Client: The target is the energy transducer TonB from a Rhodothermaceae bacterium.

Target sequence: MTRVLLLFSILVGTSACSTPQTIVSTTNDSEVLEGDELRDKMPELIGGIGGLQRHVNPRVCPYDGRVIVIFVVDENGNVTEPRVQQSLGDGCDQEAIRVMTEHAKFIPGQQHGRPIQVTMTLPIIFKKR

Starting binder: NPDDPTLKLFATWRPGGAGPNVRLQLEYNIAIGRESVFLIEDGVRRELSRAEIEADPARSRRLLEDMARSFRRFVRDILRREAQ

Modelled complex:
């Protein structure tokens, strides 16, 4: 359990004991990051949410709202295992999955410069208009 | 409504060096602008306190910071689309 506590810090510059905590709140500016092994990055959706939303056909969904899709961004940036986490209805749900499957591409996430697999959620937005 | 599941974004990953049943999850609640960090161990999710998050140095902190920044960008884009 302490494994996570030792790996996390959003530091606010405290001058406290360092066990099991090491408070290094303001040294981010002085860090020198070199090579891919030092990069930490979340997956980035190529084209942004706006680019993805342009592929949504609103006519197949009679409702306004969001379908929440859960999916895996693999180490190559490909979306795998897309499924509906929060439903809006049959046509809406199917269209959300189609859009994620056919049009969603990511720059993969990295930790210490190595690609990582990240499970994510994103909304697909439906509006009648 | 802060409890609406359509107003929450998640990213979940296995931290480096962790066992196969350990995941970290960043949640961003769009309705209230709140970031929460959860530890998931053996299928059980527990929210980490600010003190627990702040106690841990550097390497995972950078990834959490980057994920938080990415979620804030996603939220801005979502809200712009919904306003149009």
């Amino acid at each position: 359990m302490t494994r996570v506590l030792l790996l996390f810090s959003i530091l606010v510059g405290t001058s406290a004991c360092s066990t099991p905590q090491t408070i290094v709140s303001t040294t981010n500016d002085s860090e020198v990051l070199e090579g891919d092994e030092l990069r930490d990055k979340m997956p980035e959706l190529i084209g942004g949410i706006g680019g993805l939303q342009r592929h949504v056909n609103p006519r197949v969904c009679p409702y306004d709202g969001r379908v929440i899709v859960i999916f895996v961004v693999d180490e190559n940036g490909n979306v795998t295992e897309p499924r509906v986490q929060q439903s809006l209805g049959d046509g809406c749900d199917q269209e959300a999955i189609r859009v994620m499957t056919e049009h969603a591409k990511f720059i993969p996430g990295q930790q210490h410069g190595r690609p990582i697999q990240v499970t994510m959620t994103l909304p697909i937005i439906f509006k009648k208009r | 409504n802060p409890d609406d599941p359509t107003l929450k974004l998640f990213a979940t990953w296995r931290p480096g060096g962790a066992g196969p049943n350990v995941r970290l999850q960043l949640e961003y609640n769009i309705a209230i602008g709140r970031e929460s960090v959860f530890l998931i161990e053996d299928g059980v999710r527990r929210e980490l306190s600010r003190a627990e998050i702040e106690a841990d140095p550097a390497r995972s902190r950078r990834l959490l910071e980057d994920m938080a920044r990415s979620f804030r960008r996603f939220v801005r884009d979502i809200l712009r689309r919904e306003a149009q």

Consultant: The structures here are computed rather than measured, so every effect on binding is a prediction too.

Client: What happens with R62S and I78P together?

Consultant: This mutant is predicted to weaken binding greatly. In the binder's second helix, Arg62 only grazes target Leu33 and Asp40, while Ile78 rests against target Ile49 and Pro123. The mutant cannot be placed reliably, so its contacts are unknown. Proline may disrupt the helix and its nonpolar contact, but neither swap is tested alone.

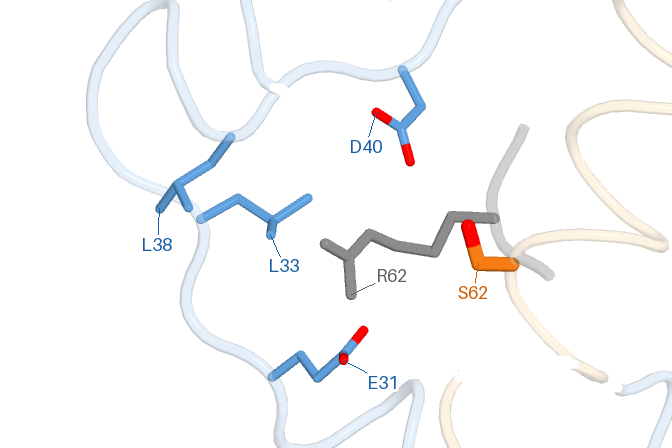
R62S overlaid on the earlier pose near target Leu33 and Asp40, with the old side chain gray, the new one orange and target residues blue. Here and below, any dashes link polar atoms that lie close in one sampled model; the text goes by what most predictions agree on, which may be fewer bonds.

Client: And F10T, in the first strand?

Consultant: Predicted binding is about the same, so the starting design remains the baseline. Threonine loses the ring's contact with target Thr121 but keeps the backbone hydrogen bonds to it. The binder shifts, and its Thr6 loses a hydrogen bond to target Arg66. Backbone pairing seems to matter more here than the ring.

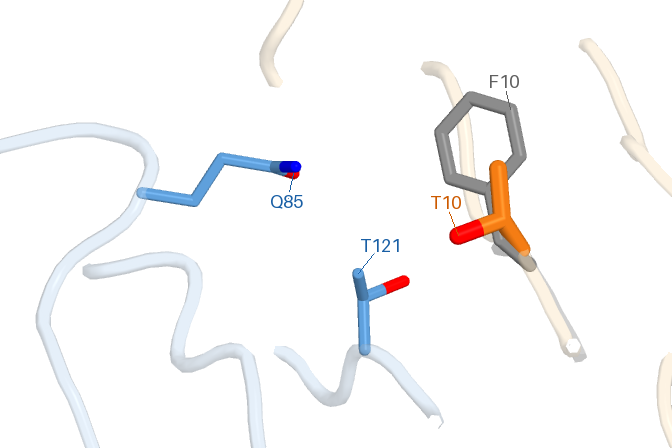
F10T beside target Gln85 and Thr121.

Client: What does E41W do in the third strand?

Consultant: It is predicted to weaken binding sharply. Binder Glu41 has no lasting contact with the target, and the mutant has no dependable placement, so the contacts don't explain the loss.

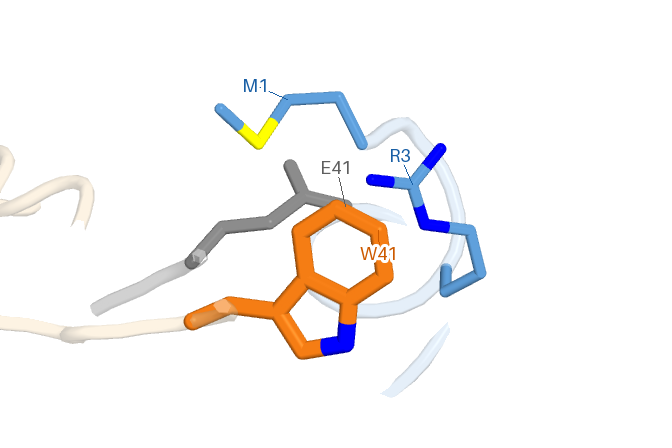
E41W overlaid on the earlier pose near target Met1 and Arg3.

Client: How about E52V with R73N?

Consultant: Much weaker binding is predicted. Glu52, in the binder's first helix, makes no consistent target contact, and Arg73, in its second, just brushes target Glu44. With no trustworthy pose for the mutant, the cause stays open.

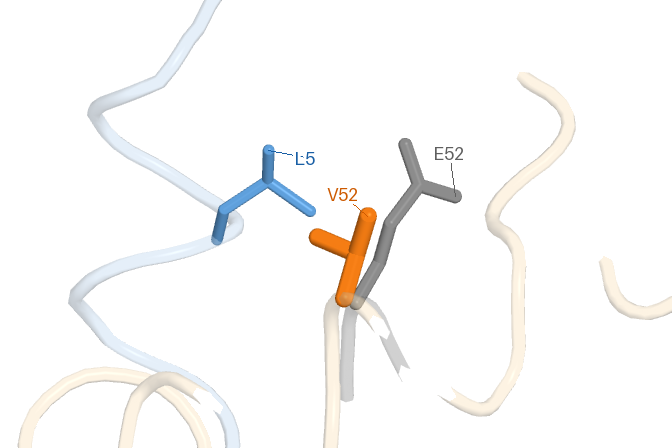
E52V overlaid on the earlier pose near target Leu5.

Client: What about M67Y, in the second helix?

Consultant: It leaves predicted binding essentially unchanged. Tyrosine lies against target Met42 as methionine does, suggesting that either can cover this nonpolar side chain. The pose shifts, and binder Arg81 loses touch with target Gly50.

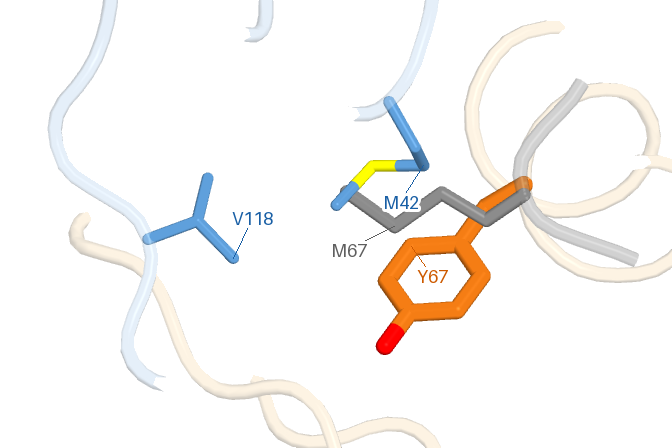
M67Y beside target Met42 and Val118.

Client: And R81F, near that helix's end?

Consultant: This swap is predicted to strengthen binding, and the mutant becomes the baseline. Arginine meets target Gly50, whereas phenylalanine also reaches target Ile49, Gln53 and Ile125. An aromatic ring probably suits those isoleucines better than a charged group. The binder also shifts: its Asp4 and Thr6 gain hydrogen bonds to target Gln86, while Thr6 loses its bond to target Arg66.

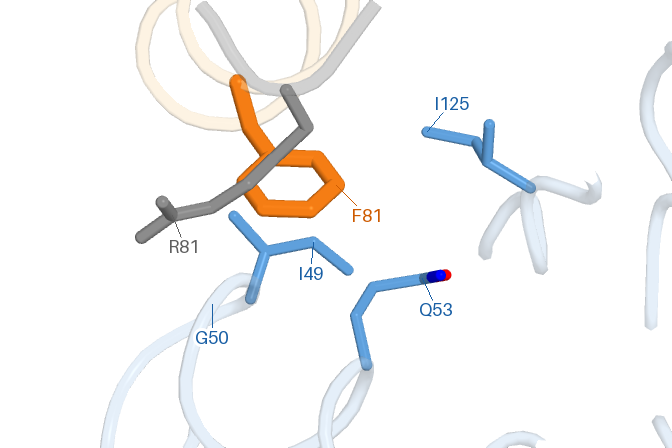
R81F among target Ile49, Gly50, Gln53 and Ile125.

Client: How does A11W fare in the first strand?

Consultant: It is predicted to weaken binding severely. Binder Ala11 sits against target Met42 and Met120; tryptophan keeps Met42 but trades Met120 for Val118. The pose moves, binder Trp13 leaves target Met42, and the hydrogen bonds to target Gln86 disappear. The site may have too little room for a large side chain.

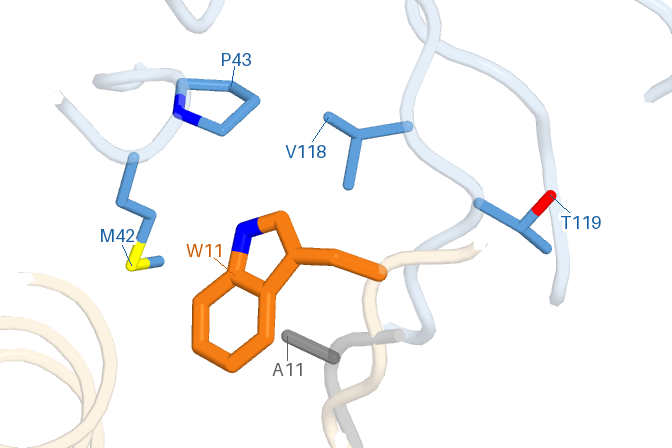
A11W near target Met42 and Val118, with the old binder overlaid on the new pose.

Client: What about Q84V, at the binder's C-terminus?

Consultant: No real change in binding is predicted. Both residues make a backbone hydrogen bond with target Lys127, which probably explains why the side chain matters little.

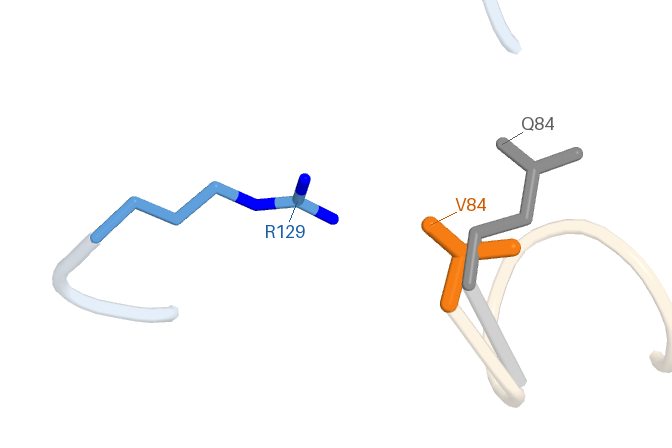
Q84V near target Arg129, with the old binder overlaid on the new pose.

Client: And K8N, in the first strand?

Consultant: That is predicted to weaken binding. Binder Lys8 only skims target Gln85 and Thr121, but Asn8 takes over the backbone pairing with Thr121 from binder Phe10. This suggests that the strand slips into a less favorable register, meaning its residues line up with different partners.

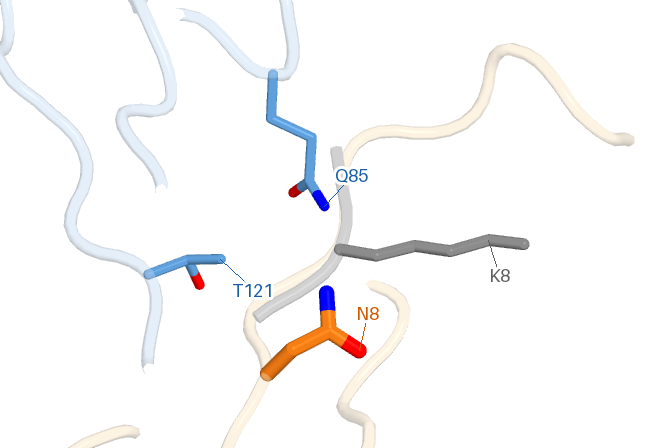
K8N near target Gln85 and Thr121, with the old binder overlaid on the new pose.

Client: What comes of combining F10V and F81Q?

Consultant: Together they are predicted to weaken binding greatly. The binder adopts a different pose, with Val10 pairing with target Thr119 instead of Thr121. Binder Gln81 still meets target Ile49 and Gln53, but not Gly50 or Ile125. Both the altered register and the reduced nonpolar contact could contribute.

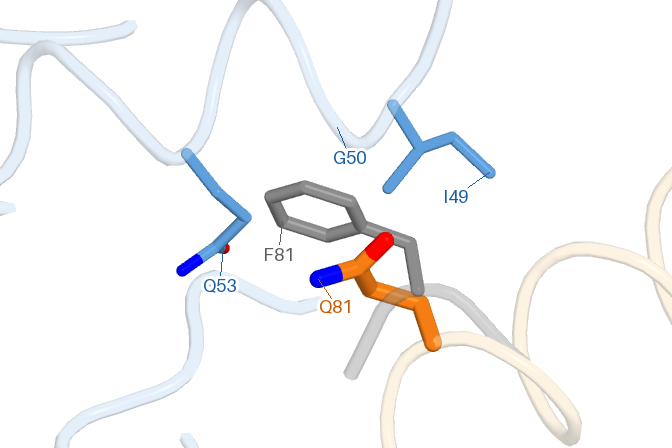
F81Q near target Ile49, Gly50 and Gln53, with the old binder overlaid on the new pose.

Client: And D4P with W13F?

Consultant: Predicted binding falls steeply. In the binder's opening loop, Pro4 lacks the hydrogen bond that Asp4 makes to target Gln86. In its first strand, Trp13 leans on target Met42 and Ile116, whereas the smaller Phe13 meets target Gln111. Binder Lys8 also replaces Phe10 opposite target Thr121, so a slipped strand may again be involved, though neither swap can be singled out.

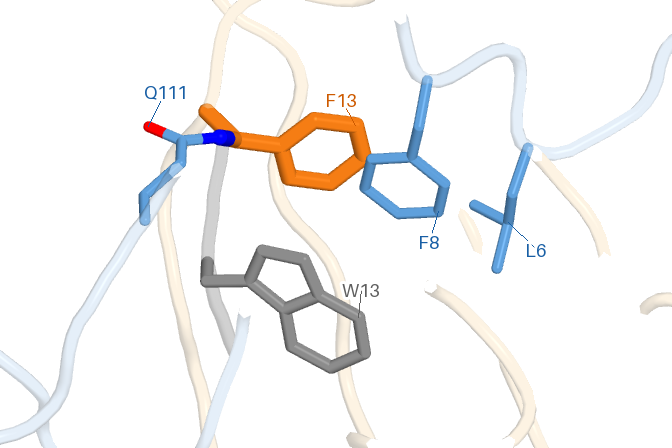
W13F near target Leu6, Phe8 and Gln111, with the old binder overlaid on the new pose.

Client: What do L7R and R59N do?

Consultant: Binding is expected to stay about level. The binder's loop residue Leu7 touches target Arg66 and Ile68; Arg7 keeps only Arg66, bringing like charges together. In the second helix, Asn59 loses the faint contact of Arg59 with target His112. New contacts with target Gln85 and Gln86 might compensate, although the hydrogen bonds to Gln86 go.

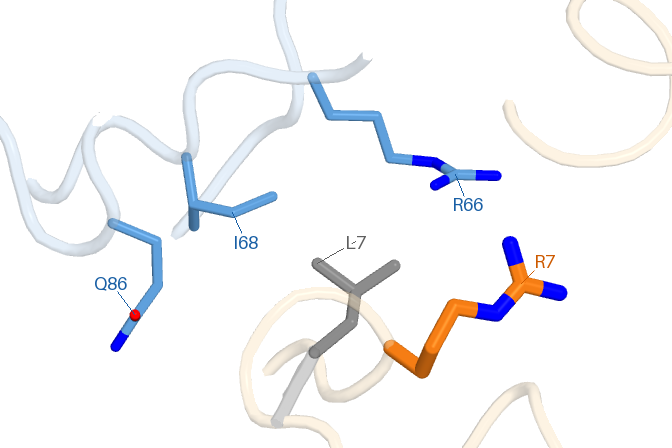
L7R beside target Arg66, Ile68 and Gln86.

Client: How about the loop swaps T6A and G16A?

Consultant: The pair is predicted to strengthen binding, and both join R81F in the baseline. Binder Ala16 keeps glycine's backbone hydrogen bond to target Gln111 and now nestles against Gln111 and His112. Binder Ala6 touches target Gln86, though the hydrogen bonds from positions 4 and 6 are lost. The added methyl at 16 may fill a gap or steady the loop, but the credit belongs to the pair.

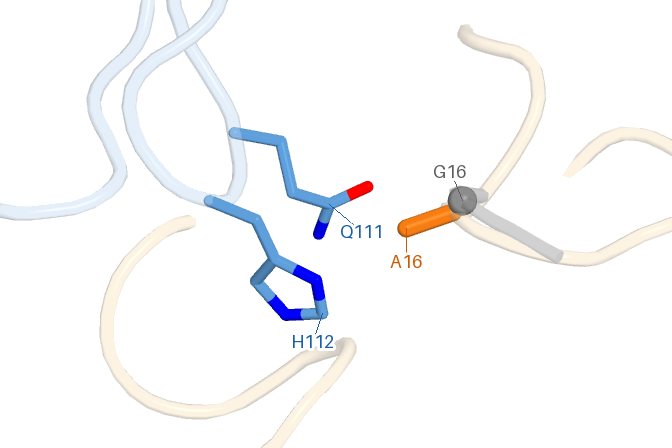
G16A beside target Gln111 and His112.

Client: And A6M with A11R?

Consultant: This mutant is predicted to weaken binding by a wide margin. Binder Met6 adds contacts with target Arg66 and Ile68, and binder Arg11 still meets target Met42 and Met120. However, the pose shifts, and binder Asp66 loses its salt bridge to target Arg39. A long, charged residue beside the methionines plausibly fits poorly, in keeping with A11W, but A6M could also contribute.

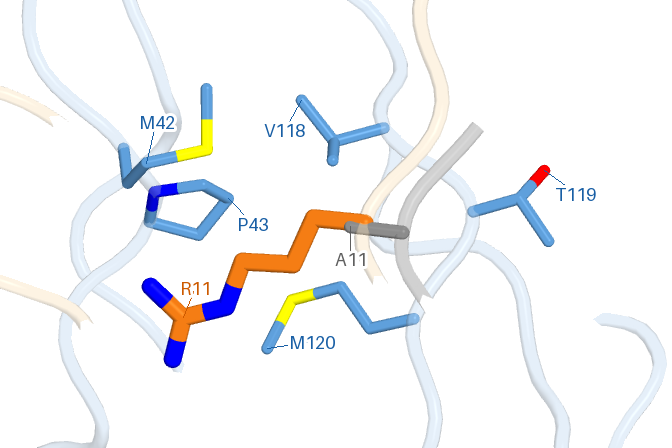
A11R near target Met42, Val118 and Met120.

Client: What about F10T together with D56M?

Consultant: Predicted binding hardly moves. Binder Thr10 preserves the backbone pairing with target Thr121 while giving up the ring's contacts with target Gln85 and Thr121. Binder position 56, in a loop, has no persistent target contact before or after.

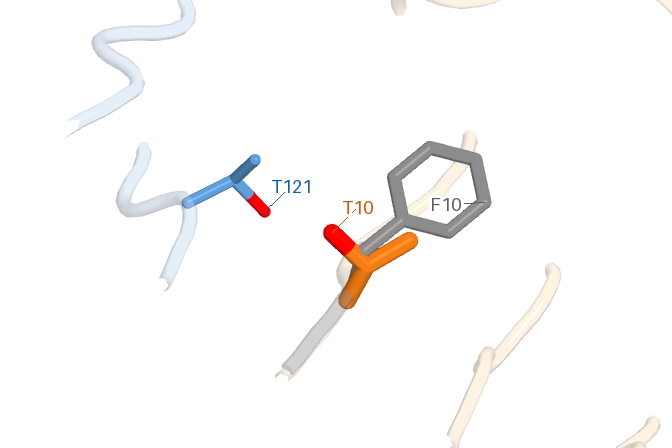
F10T beside target Thr121, with the old binder overlaid on the new pose.

Client: And D56M alone?

Consultant: It is also predicted to be roughly neutral. Neither side chain engages the target steadily in this baseline. As the pose shifts, binder Arg14 gains a backbone hydrogen bond to target Gln111, and binder Ala16 loses contact with target His112.

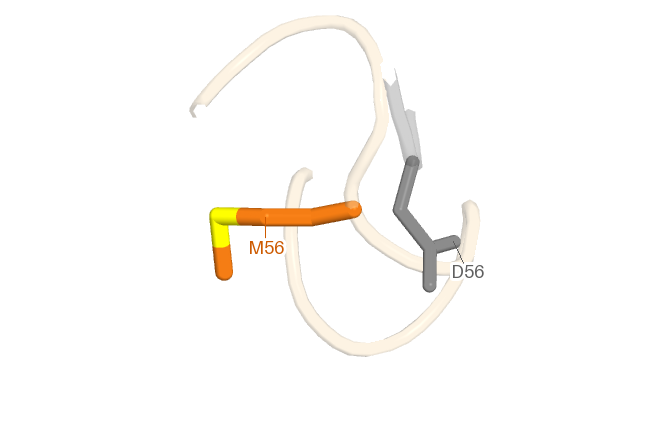
D56M with the old binder overlaid on the new pose and no target residue close enough to draw.

Client: Which design comes out best overall?

Consultant: The one carrying T6A, G16A and R81F. It is predicted to bind far more strongly than the start, and its interface is modelled with confidence.

Its sequence: NPDDPALKLFATWRPAGAGPNVRLQLEYNIAIGRESVFLIEDGVRRELSRAEIEADPARSRRLLEDMARSFRRFVRDILRFEAQ

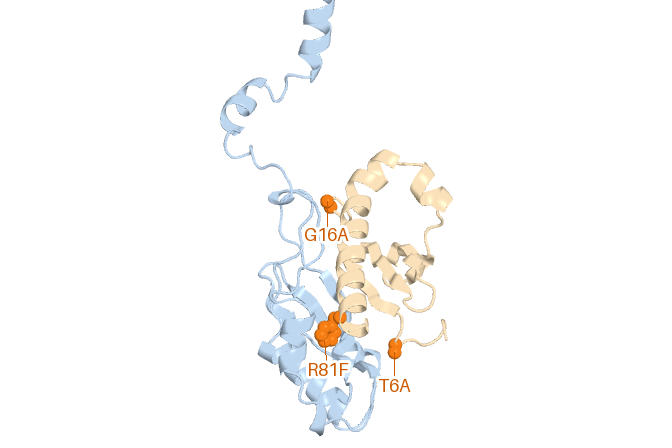
The final complex, with the target pale blue, the binder pale orange and the side chains changed by T6A, G16A and R81F as orange spheres.

Client: So what does this target want from a binder?

Consultant: The predictions favor a strand held in register, with binder positions 10 and 12 pairing through their backbones with target Thr121 and Thr119. Position 10 accepts phenylalanine or threonine. Small Ala11 suits target Met42 and Met120, and the best design keeps Trp13 against target Met42 and Ile116. Alanines at loop positions 6 and 16 are favored together.

Along the second helix, the favored design presents a largely nonpolar face. Binder Met67 and Phe71 cover target Met42, with tyrosine tolerated at 67, while binder Phe74 and Ile78 cover target Met120, Leu122 and Pro123. The clearest single preference for a change is phenylalanine at 81, beside target Ile49 and Ile125. Salt bridges from binder Asp66 and Glu82 to target Arg39 and Arg66 flank this face, though neither is tested directly.

The predictions argue against bulk at 11 and swaps that slide the strand. Less certainly, since the evidence involves paired swaps, they disfavor proline in the second helix and glutamine at 81. They also advise against assuming that a residue without target contacts, such as binder Glu41, is free to change.